Interviewer: The target is a DUF2188 domain-containing protein from Pseudomonas: MSNYHVVPVGLHWELHIEGSNEALIKADTRLEVVSQLSVFMKRKAGSVKIHTRDDRLEEQRLYTGIDPTGFDQ

The starting binder is a nanobody: QVQLQESGGGLVQAGGSLRLSCAASGRITDLNSVGWYRQAPGKERELVATILRSGTGEYADSVRGRFTIARDNAKNTVYLQMNSLNPEDTAVYYCNAVRRDVVTYARTDYWGQGTQVTVSS

Backbone model:
């Protein structure tokens, strides 16, 4: 299970995994990064900690790695 | 601890140019970003330009095409070249550096004391 962060970097926003400086998603706005999380986290189990512009934790989303619409049947 | 020292501010006529320098006490390649904020009287501090660890520069819309940010790793210094200045660029300019711990993900900001830029009409 991995921990991810959506953080402000300069004038844009990035998704990072803890332990790495690599940007996994880059976008001009937080909303654009967050809107990509469901696709990016498909089949990944972990948490995504979403920060405010002043870099405080605002929200945490948990991902199970299982698509409930596709696998419950 | 990173210490930042700005220089290069001053008075310039509209249409003129200035180059600001930000010298860092630590290795600037270890920082996630180094950049410039400005604050004009009666306004909130705003990000002007930043250079990322990758070397990529980013600019506020109000300065794009007029300002250029560059990093000199050998001198441990970041520069802001400001061209085509207008009176709206008048502000105190602050150097800012960001370090993010990759293990704990804690963010630390470092700030310089600021340098005044005044653009006369």
């Amino acid at each position: 299970m991995s921990n991810y962060h959506v953080v402000p970097v300069g004038l844009h926003w990035e998704l990072h995994i803890e332990g790495s400086n690599e940007a996994l998603i880059k976008a001009d706005t937080r909303l654009e990064v967050v809107s990509q999380l469901s696709v990016f986290m498909k089949r990944k189990a972990g948490s995504v900690k979403i920060h405010t512009r002043d870099d405080r934790l605002e929200e945490q989303r948990l991902y199970t790695g299982i698509d409930p619409t596709g696998f419950d049947q | 601890q990173v210490q930042l020292q700005e220089s290069g501010g001053g008075l310039v006529q509209a249409g003129g140019s200035l180059r600001l320098s930000c010298a860092a006490s630590g290795r600037i390649t270890d920082l996630n970003s180094v950049g410039w904020y400005r604050q004009a009287p009666g306004k909130e501090r705003e990000l002007v330009a930043t250079i990322l660890r990758s070397g990529t520069g980013e600019y506020a819309d109000s300065v794009r095409g007029r300002f250029t940010i560059a990093r000199d790793n050998a001198k441990n210094t970041v520069y802001l070249q400001m061209n085509s200045l207008n009176p709206e660029d008048t502000a105190v300019y602050y150097c800012n550096a960001v370090r993010r711990d990759v293990v704990t993900y804690a963010r630390t900001d470092y700030w310089g004391q600021g340098t005044q830029v005044t653009v006369s009409s």

Where do they meet?

Designer: On the target's strands and adjoining loops. The nanobody's CDR2 and framework Leu47 cover target residues Val9 to His12, CDR1 reaches Asn21, and CDR3 meets His5, Val7, His16, Gly19 and Asp55. Numbering is sequential along each chain, not an antibody scheme. All structures and binding changes here are computed predictions, not observations.

Interviewer: The starting nanobody is the current lead. What does its Glu58Leu swap in CDR2 do?

Designer: It is predicted to diminish binding. Glu58 hydrogen-bonds to the target's Leu11 backbone and His12, and rests against that histidine. A leucine side chain cannot form such bonds, which may be why the variant has no reliable pose.

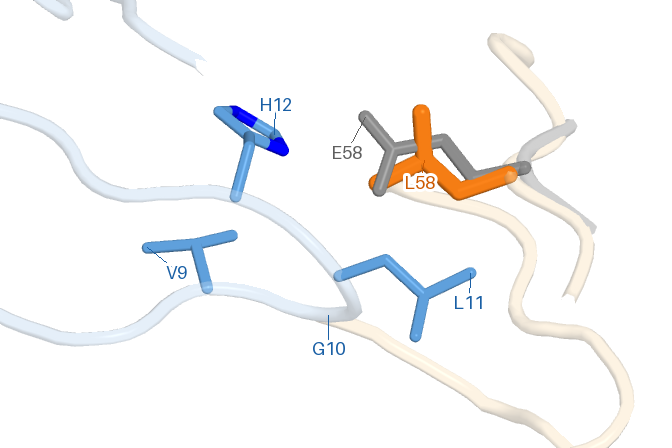
Glu58Leu overlaid on the earlier pose, with the old side chain gray, the new one orange, and target residues including Leu11 and His12 blue. In every panel, a dashed line is a polar contact in that particular model; the text counts only contacts that most of the models share.

Interviewer: And Glu58Tyr?

Designer: It also ranks lower, and its placement is uncertain. Tyrosine can hydrogen-bond, but its bulky, uncharged ring probably cannot reproduce glutamate's geometry.

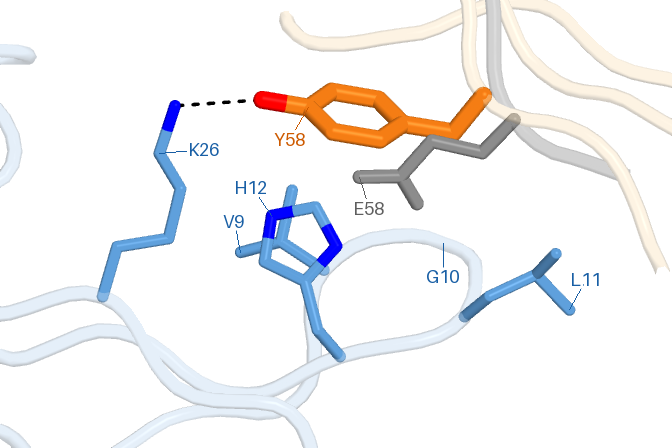
Glu58Tyr with target Leu11 and His12.

Interviewer: What about Arg100Lys in CDR3?

Designer: That swap is predicted to be deleterious. Arg100 lies against the target's Val7 and forms a salt bridge with its Asp55. Lysine keeps the charge yet gives no dependable pose, suggesting that arginine's reach or flat guanidinium group matters.

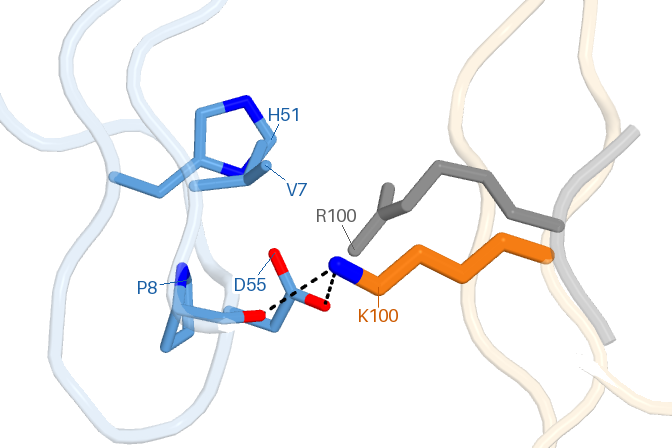
Arg100Lys with target Val7 and Asp55.

Interviewer: How do Arg53Leu, Arg100Asn and Tyr105Asn fare together?

Designer: They rank lower. Arg53 in CDR2 only grazes target Asn21, but Tyr105 in CDR3 covers target His5, Val7 and His16, hydrogen-bonding to the last. The new contacts are uncertain, though small, neutral asparagines would supply neither that ring nor Arg100's charge.

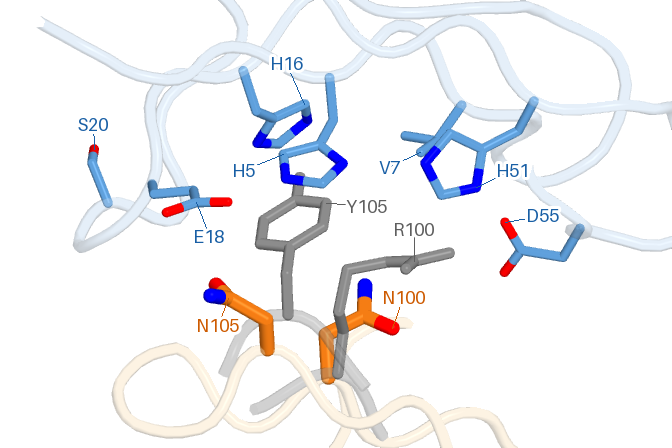
Tyr105Asn and Arg100Asn overlaid on the earlier pose, with target His5, Val7, His16 and Asp55.

Interviewer: What about Val102Tyr, Tyr105Phe and Ala106Asp, all in CDR3?

Designer: They are predicted to boost binding greatly, and this becomes the current lead. Tyr102 keeps valine's backbone hydrogen bond to target Gly19, while its packing shifts from that glycine to target His16, Ser20 and Asn21. Phe105 stays against target His5 and His16, loses the hydrogen bond, and trades target Val7 for Glu18. Position 106 makes no lasting contact either way.

Elsewhere, binder Thr50 gains contact with target Gly10, and binder Asn32 loses its hydrogen bond to target Asn21. The broader coverage by Tyr102 plausibly helps, but no swap is isolated.

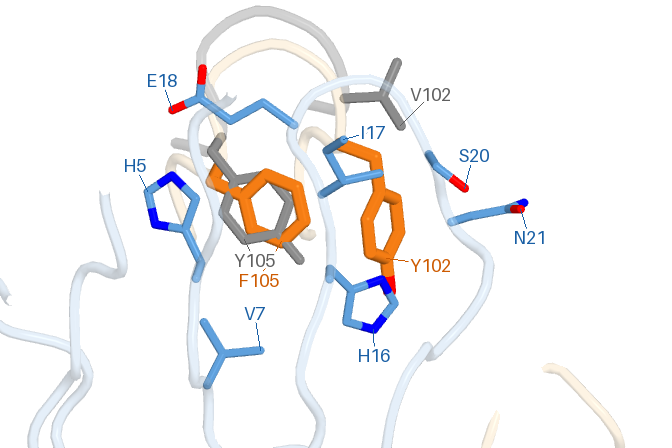
Tyr105Phe and Val102Tyr with target His5, His16, Glu18, Ser20 and Asn21.

Interviewer: From there, what do Leu52Gly, Arg100Phe and Tyr102Phe do?

Designer: The variant ranks far lower, without a trustworthy pose. Leu52 in CDR2 only brushes target Val9, Gly10 and His12, though glycine could loosen the binder's loop. Phe100 cannot form the salt bridge, and Phe102 lacks tyrosine's hydroxyl. Any of these could contribute.

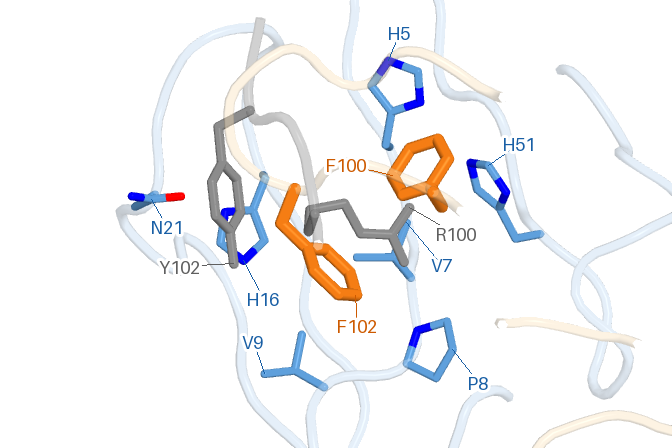
Tyr102Phe and Arg100Phe with target Val7, His16 and Asn21.

Interviewer: And Tyr59Asp, Arg100Lys and Tyr102Asn?

Designer: These are predicted to diminish binding sharply. Tyr59 in CDR2 has only a light contact with target Leu11. The new arrangement is unclear, but Arg100Lys already ranks lower alone, and Asn102 removes the ring lying along target Ser20 and Asn21.

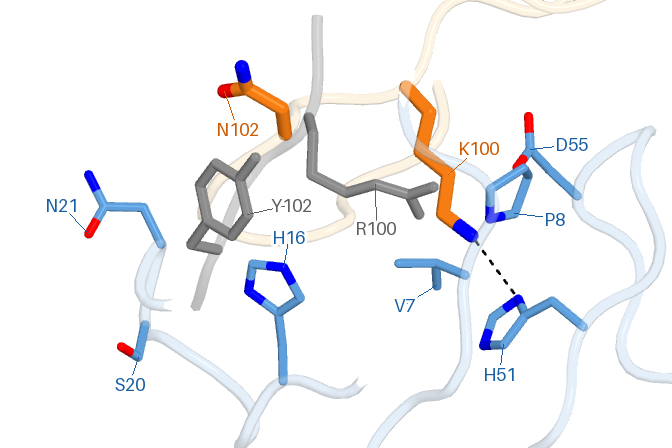
Arg100Lys and Tyr102Asn with target Val7, Ser20, Asn21 and Asp55.

Interviewer: How about Leu52Phe, Thr56Ser, Tyr102Thr and Phe105Tyr?

Designer: That set is predicted to be strongly deleterious and cannot be placed reliably. Leu52 makes little contact beforehand, and Thr56 in CDR2 none that persists. Losing the ring at 102 or restoring the hydroxyl at 105 might disturb CDR3's fit.

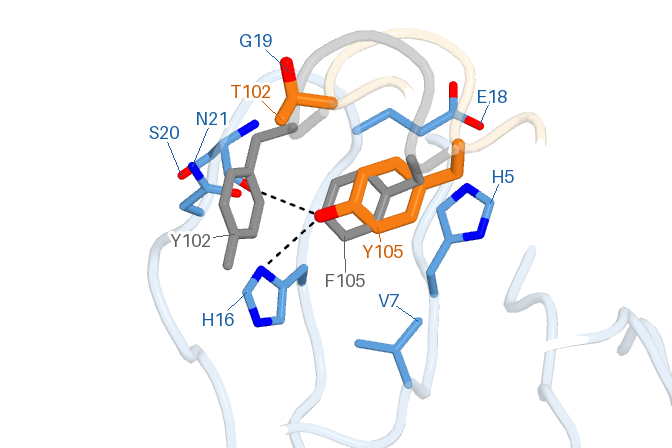
Phe105Tyr and Tyr102Thr with target His16, Glu18 and Ser20.

Interviewer: What comes of Leu52Asp, Tyr59Lys and Arg100Lys?

Designer: They rank much lower, with no settled pose. Besides repeating the lysine at 100, they put charges where the binder skims the target's hydrophobic Val9 and Leu11, which may be costly.

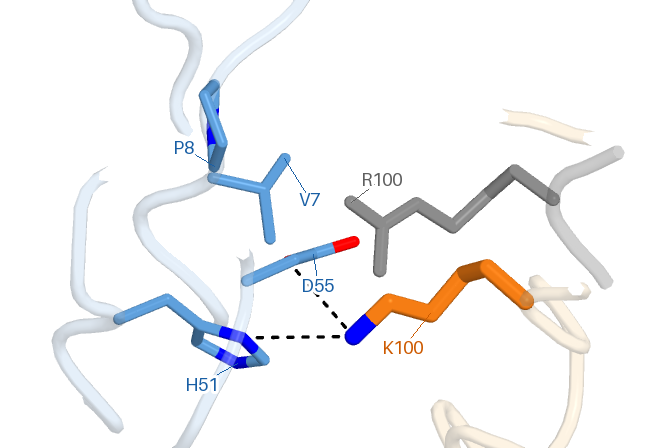
Arg100Lys with target Val7, His51 and Asp55.

Interviewer: And Val103Gln alone, in CDR3?

Designer: It is predicted to be beneficial and joins the current lead. Both side chains merely graze target Glu18 and Gly19, so the contacts don't explain the gain.

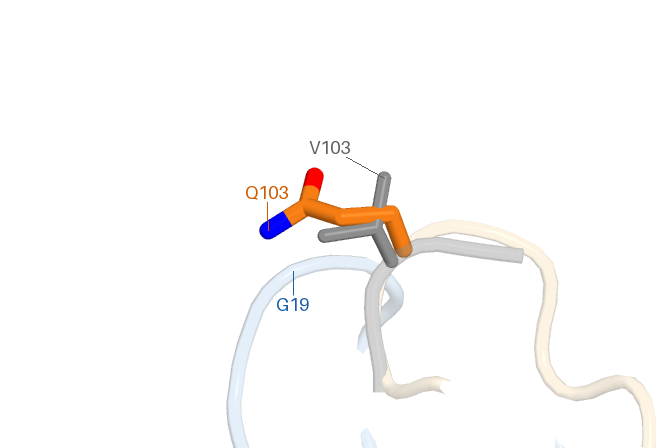
Val103Gln with target Gly19.

Interviewer: What about Glu58Thr, Tyr102Ile, Thr104Val and Phe105Trp?

Designer: Together they are predicted to diminish binding greatly. Thr58 keeps the contacts with target Leu11 but loses the hydrogen bond to target His12. Ile102 retains the backbone bond, resting on target Gly19 instead of Ser20 and Asn21. Position 104 shifts its faint contact from target His5 to Glu18.

Trp105 keeps its packing and adds a hydrogen bond to target His5. Binder Arg107 gains a salt bridge to target Asp55, while Arg100 leaves target Val7. Apparently the added polar bonds don't make up for the losses.

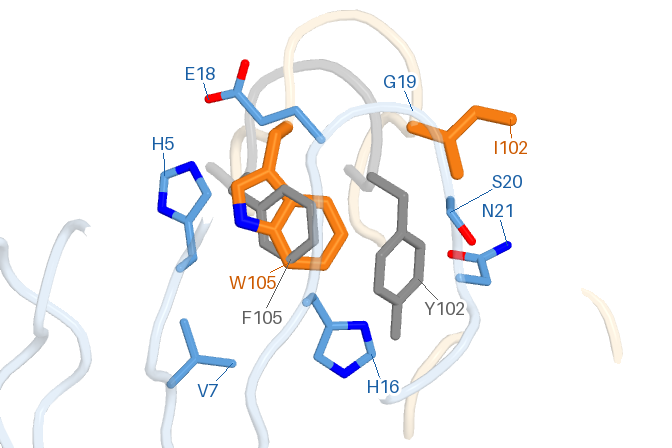
Phe105Trp and Tyr102Ile with target His5, Gly19, Ser20 and Asn21.

Interviewer: How does the trial with Arg100Tyr, Gln103Lys and Phe105Thr go?

Designer: It ranks far below the current lead, and its contacts are unresolved. Gln103 is peripheral, but tyrosine cannot replace Arg100's salt bridge, and threonine is probably too small to span target His5, His16 and Glu18.

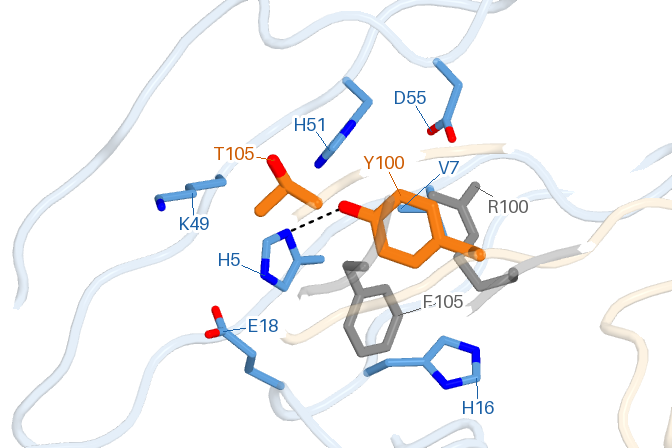
Phe105Thr and Arg100Tyr with target His5, His16, Glu18 and Asp55.

Interviewer: And Leu52Ile, Tyr102Asn, Phe105Thr and Arg107Tyr?

Designer: The combination is predicted to be highly deleterious, with no convincing pose. It removes the rings at 102 and 105, plus the positive CDR3 side chain resting against target Asp55. Those losses seem likelier causes than the conservative swap at 52.

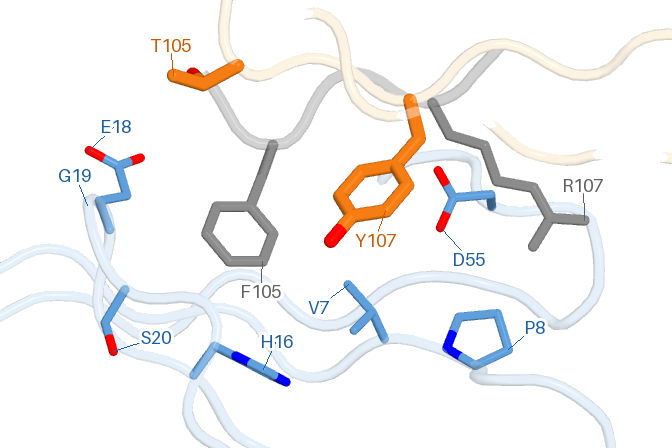
Phe105Thr and Arg107Tyr overlaid on the earlier pose, with target His16, Glu18 and Asp55.

Interviewer: What do Thr50Ile, Tyr102Gly, Thr104Leu and Phe105Tyr give?

Designer: A much lower rank and an uncertain placement. The two threonines only brush target Gly10 and His5, respectively. Glycine at 102 gives up side-chain packing and may make CDR3 floppier, while Tyr105 adds a hydroxyl to a ring in the interface.

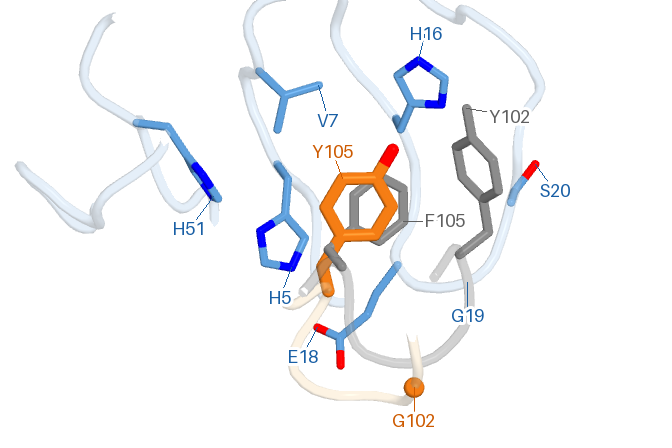
Phe105Tyr and Tyr102Gly with target His16, Glu18, Gly19 and Ser20.

Interviewer: How about Leu31Phe, Asn32Asp, Leu52Phe and Thr108Tyr?

Designer: They are predicted to boost binding, and all four enter the current lead. Phe52 settles against target Val9 and His12, which leucine hardly reaches. Positions 31 and 32 in CDR1 and 108 in CDR3 make no stable contact before or after. The larger ring at 52 may fill a gap, but it also appears in a much lower-ranked combination, so it guarantees nothing.

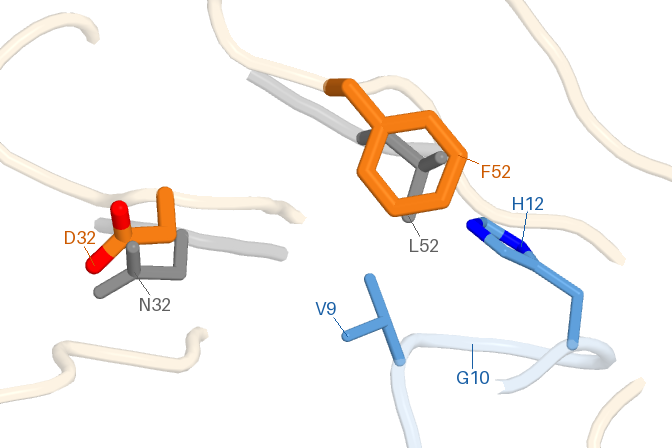
Leu52Phe and Asn32Asp with target Val9, Gly10 and His12.

Interviewer: And Thr50Ser in CDR2?

Designer: It is predicted to be neutral, so the current lead keeps threonine. Either residue just skims target Gly10, suggesting the methyl group matters little.

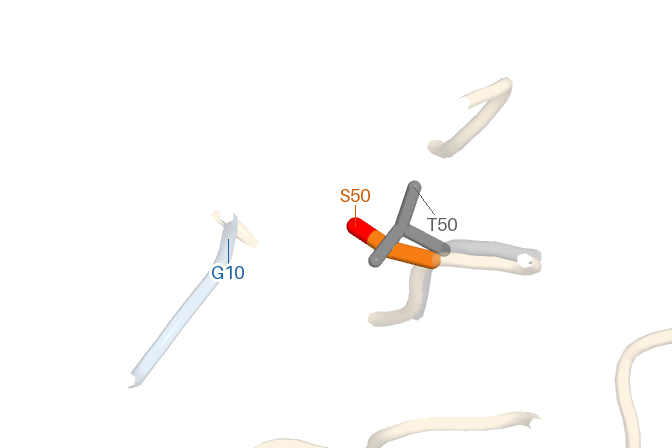
Thr50Ser with target Gly10.

Interviewer: Which design ranks highest overall?

Designer: The one carrying Leu31Phe, Asn32Asp, Leu52Phe, Val102Tyr, Val103Gln, Tyr105Phe, Ala106Asp and Thr108Tyr. It ranks far above the start, with a confidently predicted interface: QVQLQESGGGLVQAGGSLRLSCAASGRITDFDSVGWYRQAPGKERELVATIFRSGTGEYADSVRGRFTIARDNAKNTVYLQMNSLNPEDTAVYYCNAVRRDYQTFDRYDYWGQGTQVTVSS

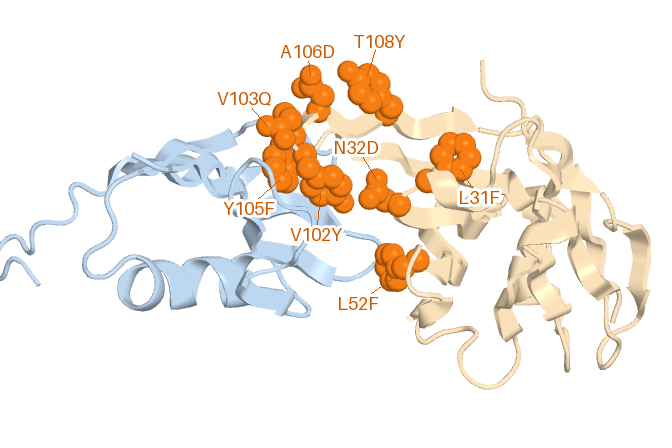
The final complex, with the target pale blue, the binder pale orange and side chains that differ from the start as orange spheres.

Interviewer: So what does this target want from a binder?

Designer: The predictions favor aromatic packing alongside specific polar contacts. In CDR3, that means tyrosine at 102 along target Ser20 and Asn21, its backbone bonded to target Gly19, and phenylalanine at 105 across target His5, His16 and Glu18. Arginines at 100 and 107 pair with target Asp55, and glutamine is preferred to valine at 103.

On the other side, they favor glutamate at 58 for hydrogen bonds to target Leu11 and His12, with the binder's hydrophobic Leu47 and Phe52 covering target Val9 to His12.

They disfavor leucine or tyrosine at 58, and even lysine at 100. Small or non-aromatic residues at 102 and 105 also look best avoided, though that evidence comes only from combined swaps.